User: The target is TsaE, a tRNA threonylcarbamoyladenosine biosynthesis protein from Alphaproteobacteria.

Target sequence: MIGEIVLADENETRKFARRLSPFLGEGDVLALDGDLGAGKTAFSRALINAFPATEGAEQTEEVPSPTFTLVQIYDRAEKQVWHFDLYRLEDPEEAYELGIEEAFSEGISLIEWPDRLGFLMPRGHLKVKLSYGEGETARVLKLVGGPKWRERLSPLFS

Starting minibinder: SRREKAIKRYYRYRRDFYMARAYYRFYAARLGADSPIARFYYKDMLLVEAMIERLIDRHGLFQ

Predicted starting complex, target first:
């Protein structure tokens, strides 16, 4: 367990994403866990938009769920963010066709429904657990990761 | 079989490509090719093409 935070609304989600994004880089994999509607796509959108835009580009991207193609790639300045929604993944072997080897090597991967990857999920990933909080707009976000993640993200919760 | 599953995925990805192209053409005509939503579907077309290429290469389809 690294830490837990209550996000009262989407604005608080955007603020947290801006605090988290500077700690993320090439090769990082975030497993987004939570029930349907718990905020996985909203968090992904907030995090993608928290990275500085490429010079001359719009800072804010619309980030719809990639359920149509299971994957979408966002170029953010010097970073490439891969957004996977694996809800409809039928066979883990399909992940190779989606480009997970390139994503895990070169990009930052945000993976919705990560259990669909089974053994293909990297052991050193950061787990982001999203659940409903009190009221209609609140969410609880919990970060779980190994010692390297705990050390890297300690400033976020200190 | 694995080959049979790969061939089924090939045809599924082909349909996904043509669907993404139809959405791209619809939004490009209405909002312009540089509109955010048209660019989104154009990226979908490119992603699905890459998926087809990886599938063919990985399984030796049509060799």
């Amino acid at each position: 367990m690294i830490g837990e935070i209550v996000l009262a609304d989407e604005n608080e989600t955007r603020k947290f994403a801006r605090r988290l994004s500077p700690f993320l880089g090439e090769g990082d994999v975030l497993a987004l866990d939570g029930d349907l509607g718990a905020g996985k796509t909203a968090f992904s959108r907030a995090l993608i938009n928290a990275f500085p835009a490429t010079e001359g580009a719009e800072q804010t991207e619309e980030v719809p769920s990639p359920t149509f193609t299971l994957v979408q790639i966002y170029d953010r300045a010097e970073k490439q963010v891969w957004h996977f929604d694996l809800y409809r993944l039928e066979d883990p072997e399909e992940a190779y066709e989606l480009g997970i080897e390139e994503a895990f090597s070169e990009g930052i991967s945000l993976i919705e429904w990560p259990d669909r990857l089974g053994f293909l999920m990297p052991r050193g990933h950061l787990k982001v657990k999203l659940s409903y909080g009190e009221g209609e707009t609140a969410r609880v976000l919990k970060l779980v990761g190994g010692p390297k993640w705990r050390e890297r993200l300690s400033p976020l919760f200190s | 079989s694995r080959r049979e599953k790969a061939i089924k995925r090939y045809y599924r990805y082909r349909r996904d490509f043509y669907m993404a192209r139809a959405y791209y053409r619809f939004y490009a005509a209405r909002l312009g090719a540089d509109s955010p939503i048209a660019r989104f579907y154009y990226k979908d077309m490119l992603l699905v093409e890459a998926m087809i290429e990886r599938l063919i290469d990985r399984h030796g389809l049509f060799q």

Model: Every structure and change in binding described here is a computational prediction, not an observation.

User: In the first trial, does the binder's A20->V/K43->N/L47->H variant bind more tightly than the starting design?

Model: No, predicted binding is weaker. Binder K43 lies against target Q72 and hydrogen-bonds to the backbone of I73, while the shorter asparagine makes no lasting contact. V20 still meets target F68, and H47 keeps the leucine's partners and adds T69. The lost lysine contacts are a plausible cause, though the mutations are not separated. The starting design remains the template, the best so far, on which the next trial builds.

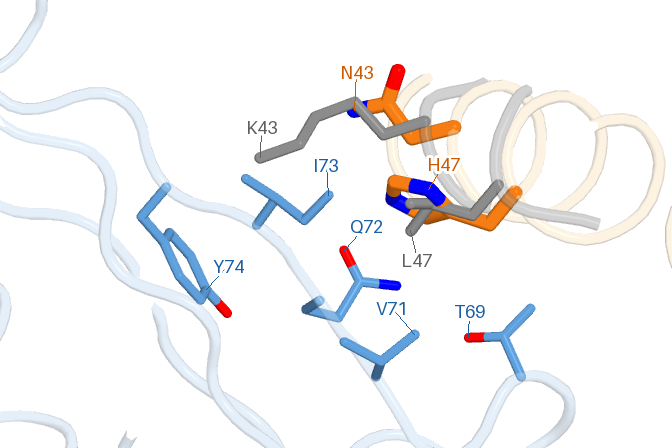
L47->H and K43->N near target T69, Q72 and I73, with old side chains gray, new ones orange and target residues blue. These views use one predicted model apiece and draw its polar contacts as dashes; the description keeps to bonds found in a majority of the models.

User: Would the template lose grip with Y23->F/D44->S?

Model: No, its predicted grip tightens. In the binder's first helix, Y23 has no stable partner, but F23 settles against target F68, as binder D16 now does too. In the second helix, S44 keeps the aspartate's hydrogen bond to target Q72 and gives up T69. Removing a hydroxyl may suit the greasy F68 ring, and shedding a negative charge may suit this acidic surface. Both mutations enter the template.

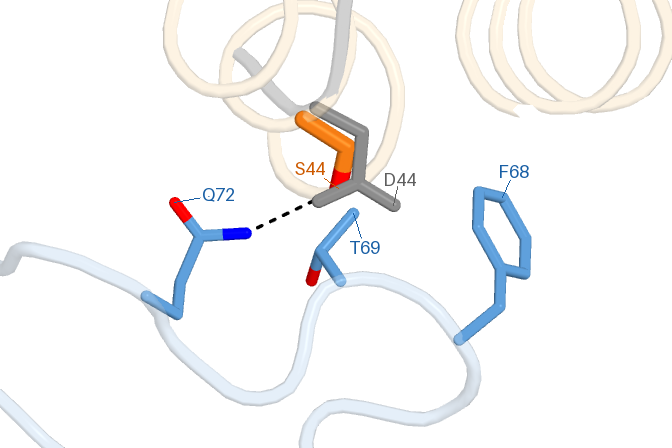
D44->S beside target F68, T69 and Q72.

User: Should I expect R12->K/K43->R to leave binding intact or change it?

Model: Expect it to stay about the same. Binder R12 forms salt bridges with target E90 and E94, whereas K12 only grazes F68. R43 keeps the bond to the target's I73 backbone, hydrogen-bonds to Q72, and reaches E61 and Y74. The loss and gain may cancel, and neither mutation is kept.

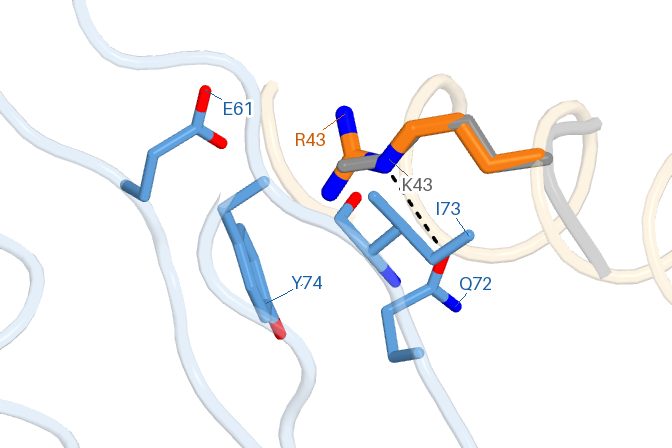
K43->R with target E61, Q72, I73 and Y74.

User: Does binding get worse or better with F23->V/P36->K/R58->Q?

Model: Much worse, by prediction. The small V23 no longer reaches target F68. Q58 loses the arginine's salt bridge to target E93 and only brushes Y96. Binder K36 stays against target E62 and adds a backbone hydrogen bond at T60, which apparently cannot make up for the missing ring and charge.

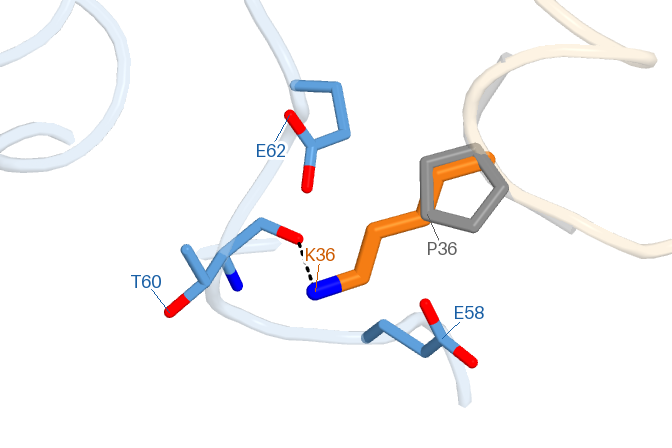
P36->K near target E58, T60 and E62.

User: Is the target bound less tightly after Y13->N/M19->I?

Model: Yes, less tightly in the model. Binder Y13 rests against target E97 and hydrogen-bonds to it, and asparagine seems too short to do either. I19 still touches target F68 as methionine does, so the tyrosine is the likelier loss.

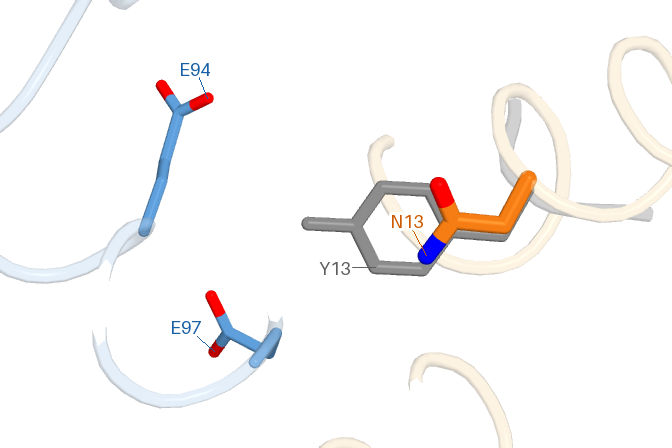
Y13->N beside target E94 and E97.

User: Does the D16->M/L47->S/V48->S variant hold on more tightly?

Model: Seemingly not; its predicted grip loosens sharply, and the model cannot place it reliably. In the template, D16 touches target F68, L47 covers Q72 and I73 on a target strand, and V48 skims T69. Two small polar serines may strip away useful nonpolar surface, but there are no dependable new contacts to confirm that.

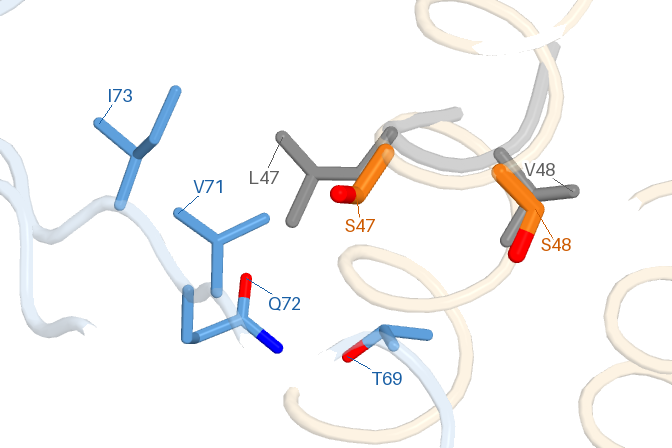
L47->S and V48->S overlaid on the template's pose, near target T69, V71, Q72 and I73.

User: Does R2->N/I37->T/F40->Y bind more tightly than the template?

Model: No, computed binding is essentially unchanged. Binder Y40 sits against target P64 and Q72 just as phenylalanine does, with the same backbone hydrogen bond. Binder position 37 stays marginal, drifting from target P64 toward E62. N2 gives up a salt bridge with target E93, which suggests that this bridge is dispensable. The template stays as it is.

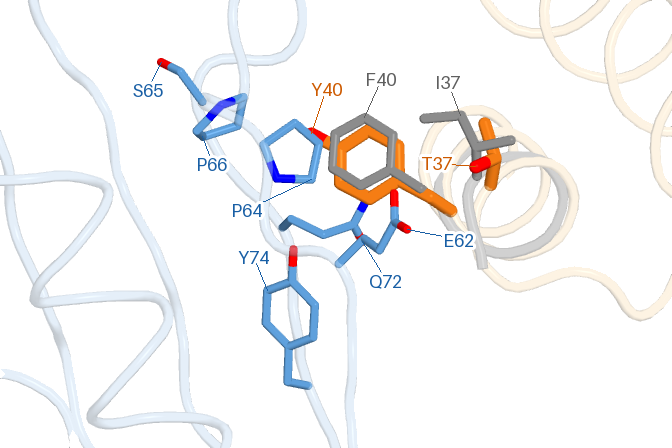
F40->Y and I37->T near target E62, P64 and Q72.

User: Would Y13->F/S44->A cost the binder some grip?

Model: Yes, its modelled grip loosens. Each mutation removes a hydroxyl. F13 still leans on target E97 but cannot hydrogen-bond to it, and A44 loses serine's bond to target Q72. Binder R58 gains a salt bridge with E97, yet the net loss suggests that at least one hydroxyl matters.

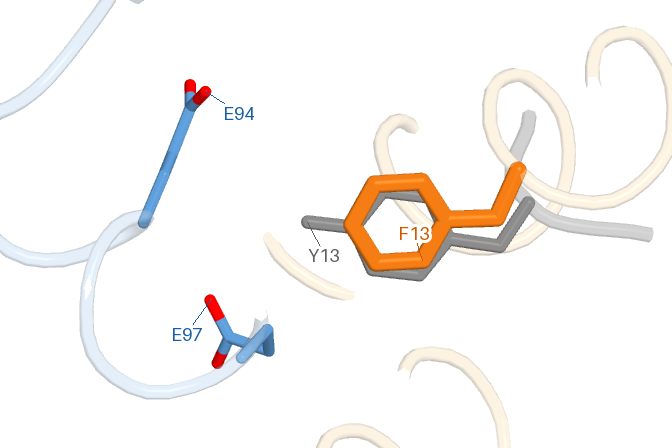
Y13->F beside target E94 and E97.

User: Should Y13->E/R58->W leave binding intact, or change it?

Model: It is predicted to change it greatly for the worse, with no trustworthy binding arrangement. Glutamate puts a negative charge where binder Y13 bonds to target E97, and tryptophan cannot replace the salt bridge from binder R58 to target E93. Both plausibly suit this acidic helix poorly.

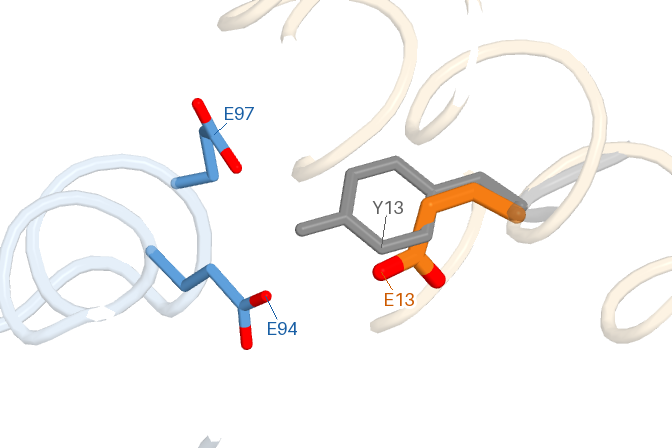
Y13->E overlaid on the template's pose, near target E94 and E97.

User: Is binding worse or better with K43->H/M51->N?

Model: Most likely far worse, and the binder docks differently. Binder M51 normally lies against target E97 and L98, but N51 hydrogen-bonds to Q72 and the backbone of V71 and I73. H43 leaves that strand for target P64. These new bonds belong to a shifted arrangement, so they replace the original fit rather than add to it.

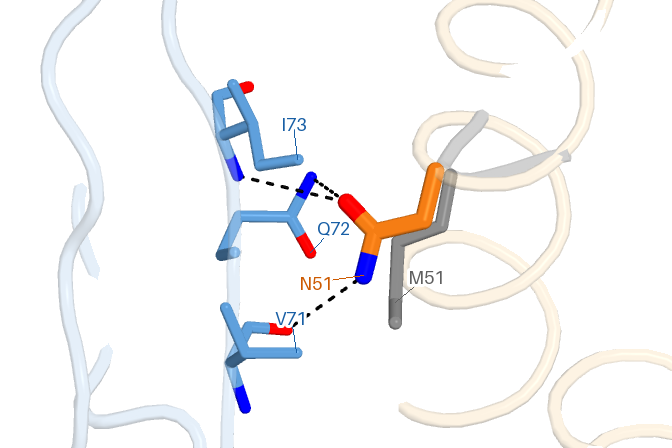
M51->N with the old binder overlaid on the new pose, near target V71, Q72 and I73.

User: Is the target held less tightly after Y13->F/M19->Q/F40->N?

Model: Yes, far less tightly by prediction, and the binder's placement is uncertain. F13 lacks the hydroxyl that bonds to target E97, Q19 brings a polar group to where methionine meets F68, and N40 removes the ring lying against P64 and Q72. The cost may be cumulative.

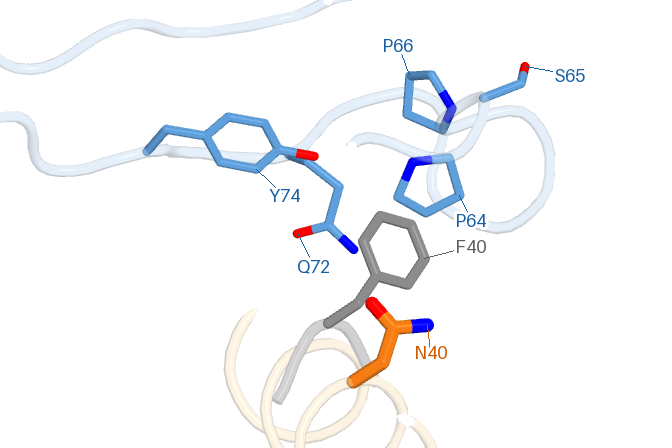
F40->N near target P64, P66 and Q72.

User: Does F40->Y/M51->Q/D57->R hold the target more tightly?

Model: Seemingly yes, according to the model. Y40 preserves the phenylalanine's contacts, Q51 stays against target E97 but leaves L98, and position 57 has no steady partner before or after. The gains appear elsewhere: binder R9 forms a salt bridge with target D91, L47 reaches V71, and H59 hydrogen-bonds to E97.

The mutated residues' own contacts do not explain the improvement. Swapping aspartate for arginine may favor an acidic partner from a distance, but no trial isolates it. All three mutations join the template.

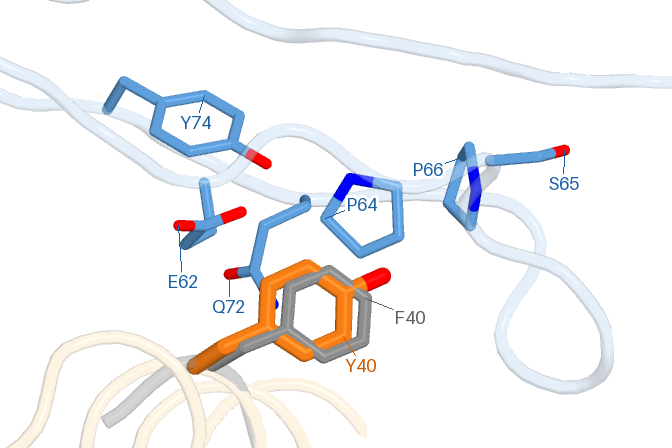
F40->Y near target P64, Q72 and Y74.

User: Does R12->Y/R58->T bind more tightly than this new template?

Model: No, predicted binding is much weaker. Binder R12 pairs with target E90 and E94, and R58 pairs with E93 while lying along Y96. Neither neutral replacement keeps a stable contact, and the recently gained links to target D91 and E97 also disappear. Positive charge appears important along this acidic patch.

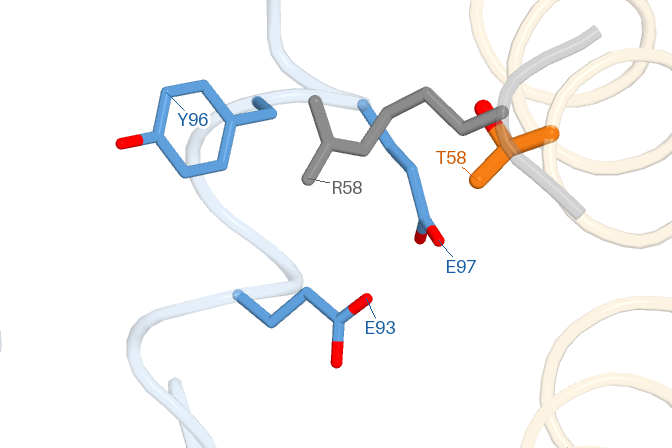
R58->T beside target E93, Y96 and E97.

User: Would the binder lose grip with Y41->W/R54->N/R58->E?

Model: Yes, its computed grip loosens drastically, and no reliable complex emerges. Binder Y41 only skims target F68, but R54 hydrogen-bonds to the E97 backbone, touches G99 and forms a salt bridge with E102. Asparagine lacks that reach and charge, while E58 would probably be repelled by target E93.

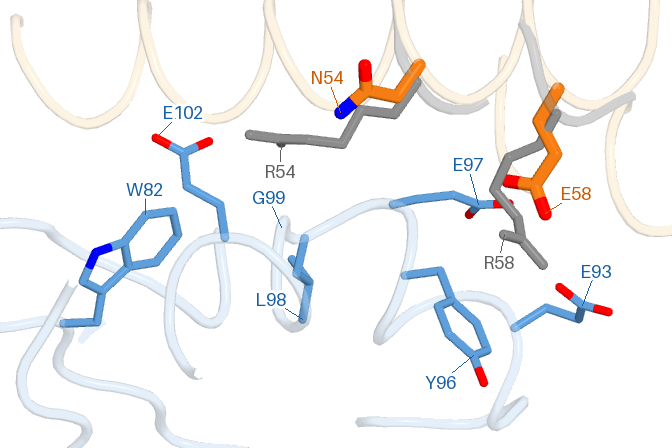
R54->N and R58->E overlaid on the template's pose, near target E93, Y96, E97 and E102.

User: Should I expect F23->I/R54->Y to preserve binding or change it?

Model: Expect a large change for the worse, with the binder's position unresolved. Isoleucine removes the flat ring that meets target F68, and tyrosine cannot supply the arginine's salt bridge to target E102. Either loss could be responsible.

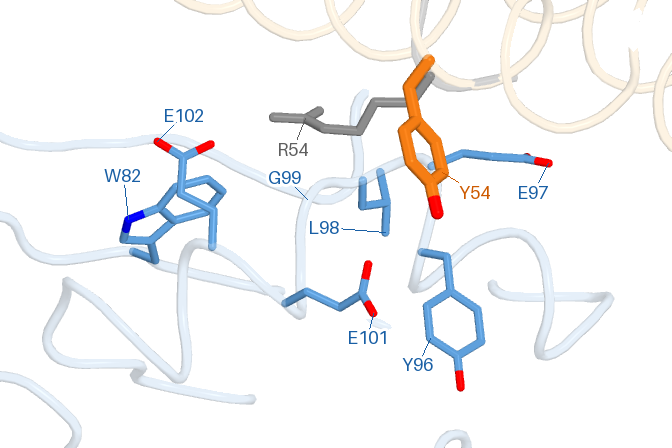
R54->Y overlaid on the template's pose, near target E97, G99 and E102.

User: Does binding get worse or better with D16->R/M19->L?

Model: Much worse in the prediction, and the binder shifts on the target. L19 keeps the methionine's contact with target F68, but R16 only brushes F68, T69 and L70, where aspartate sits against F68. The long arginine may fit this loop poorly, so added positive charge is no guarantee of a gain.

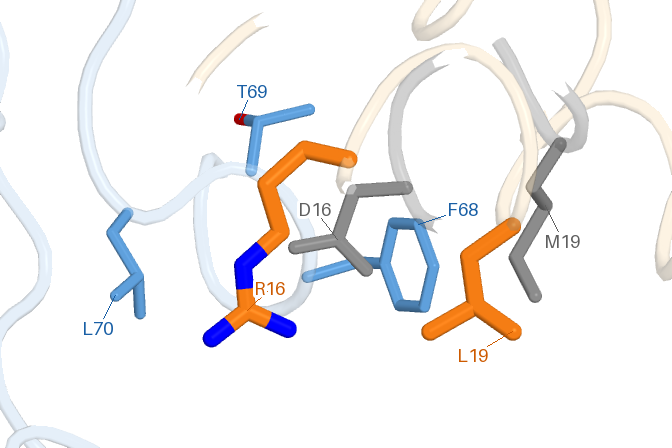
D16->R and M19->L near target F68, T69 and L70.

User: Is the target bound less tightly after K43->N/R54->I?

Model: Yes, much less tightly as modelled. N43 loses the hydrogen bond to the target's I73 backbone and scarcely reaches the strand. I54 still touches target E97 but loses the backbone bond, G99 and the E102 salt bridge. Weakening two separate attachment points together probably explains the drop.

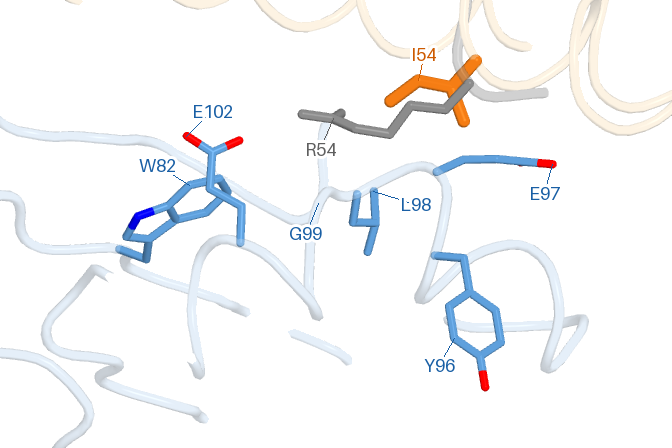
R54->I near target E97, G99 and E102.

User: Which design comes out best overall?

Model: The template carrying Y23->F/F40->Y/D44->S/M51->Q/D57->R. It is predicted to bind far better than the starting design, with a confidently modelled interface.

Final sequence: SRREKAIKRYYRYRRDFYMARAFYRFYAARLGADSPIARYYYKSMLLVEAQIERLIRRHGLFQ

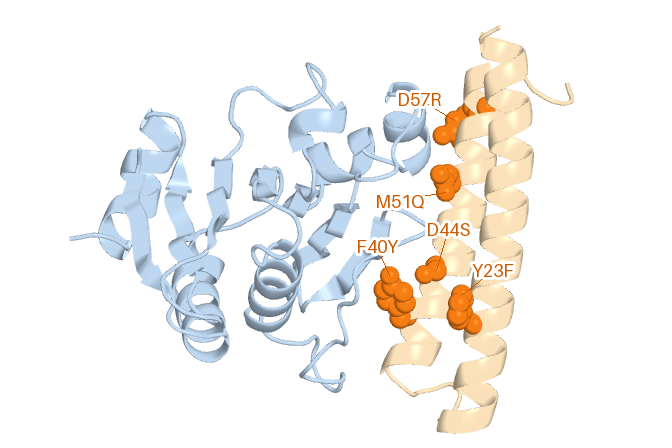
The whole final complex, with the target pale blue, the binder pale orange and side chains that differ from the start as orange spheres.

User: What does this target want from a binder?

Model: The predictions favor a binder that covers three patches, though mutations always come in groups, so individual roles are inferred. The acidic stretch from target E90 to E102 favors long, positive side chains, with arginines at binder positions 9, 12, 54 and 58. Its E97 also takes a hydrogen bond from binder Y13.

Target F68 favors close, largely nonpolar company from binder F23, M19 and A20, with D16 alongside. The target's V71 to I73 strand and nearby P64 favor an aromatic ring at binder position 40, lysine or arginine at 43, a small hydrogen-bonding serine at 44 and leucine at 47.

The predictions argue against neutral or acidic replacements for R54 and R58, removing the hydroxyl or ring of Y13, branched aliphatic residues at 23, long side chains at 16, and shorter residues at 43 that cannot reach the target's backbone.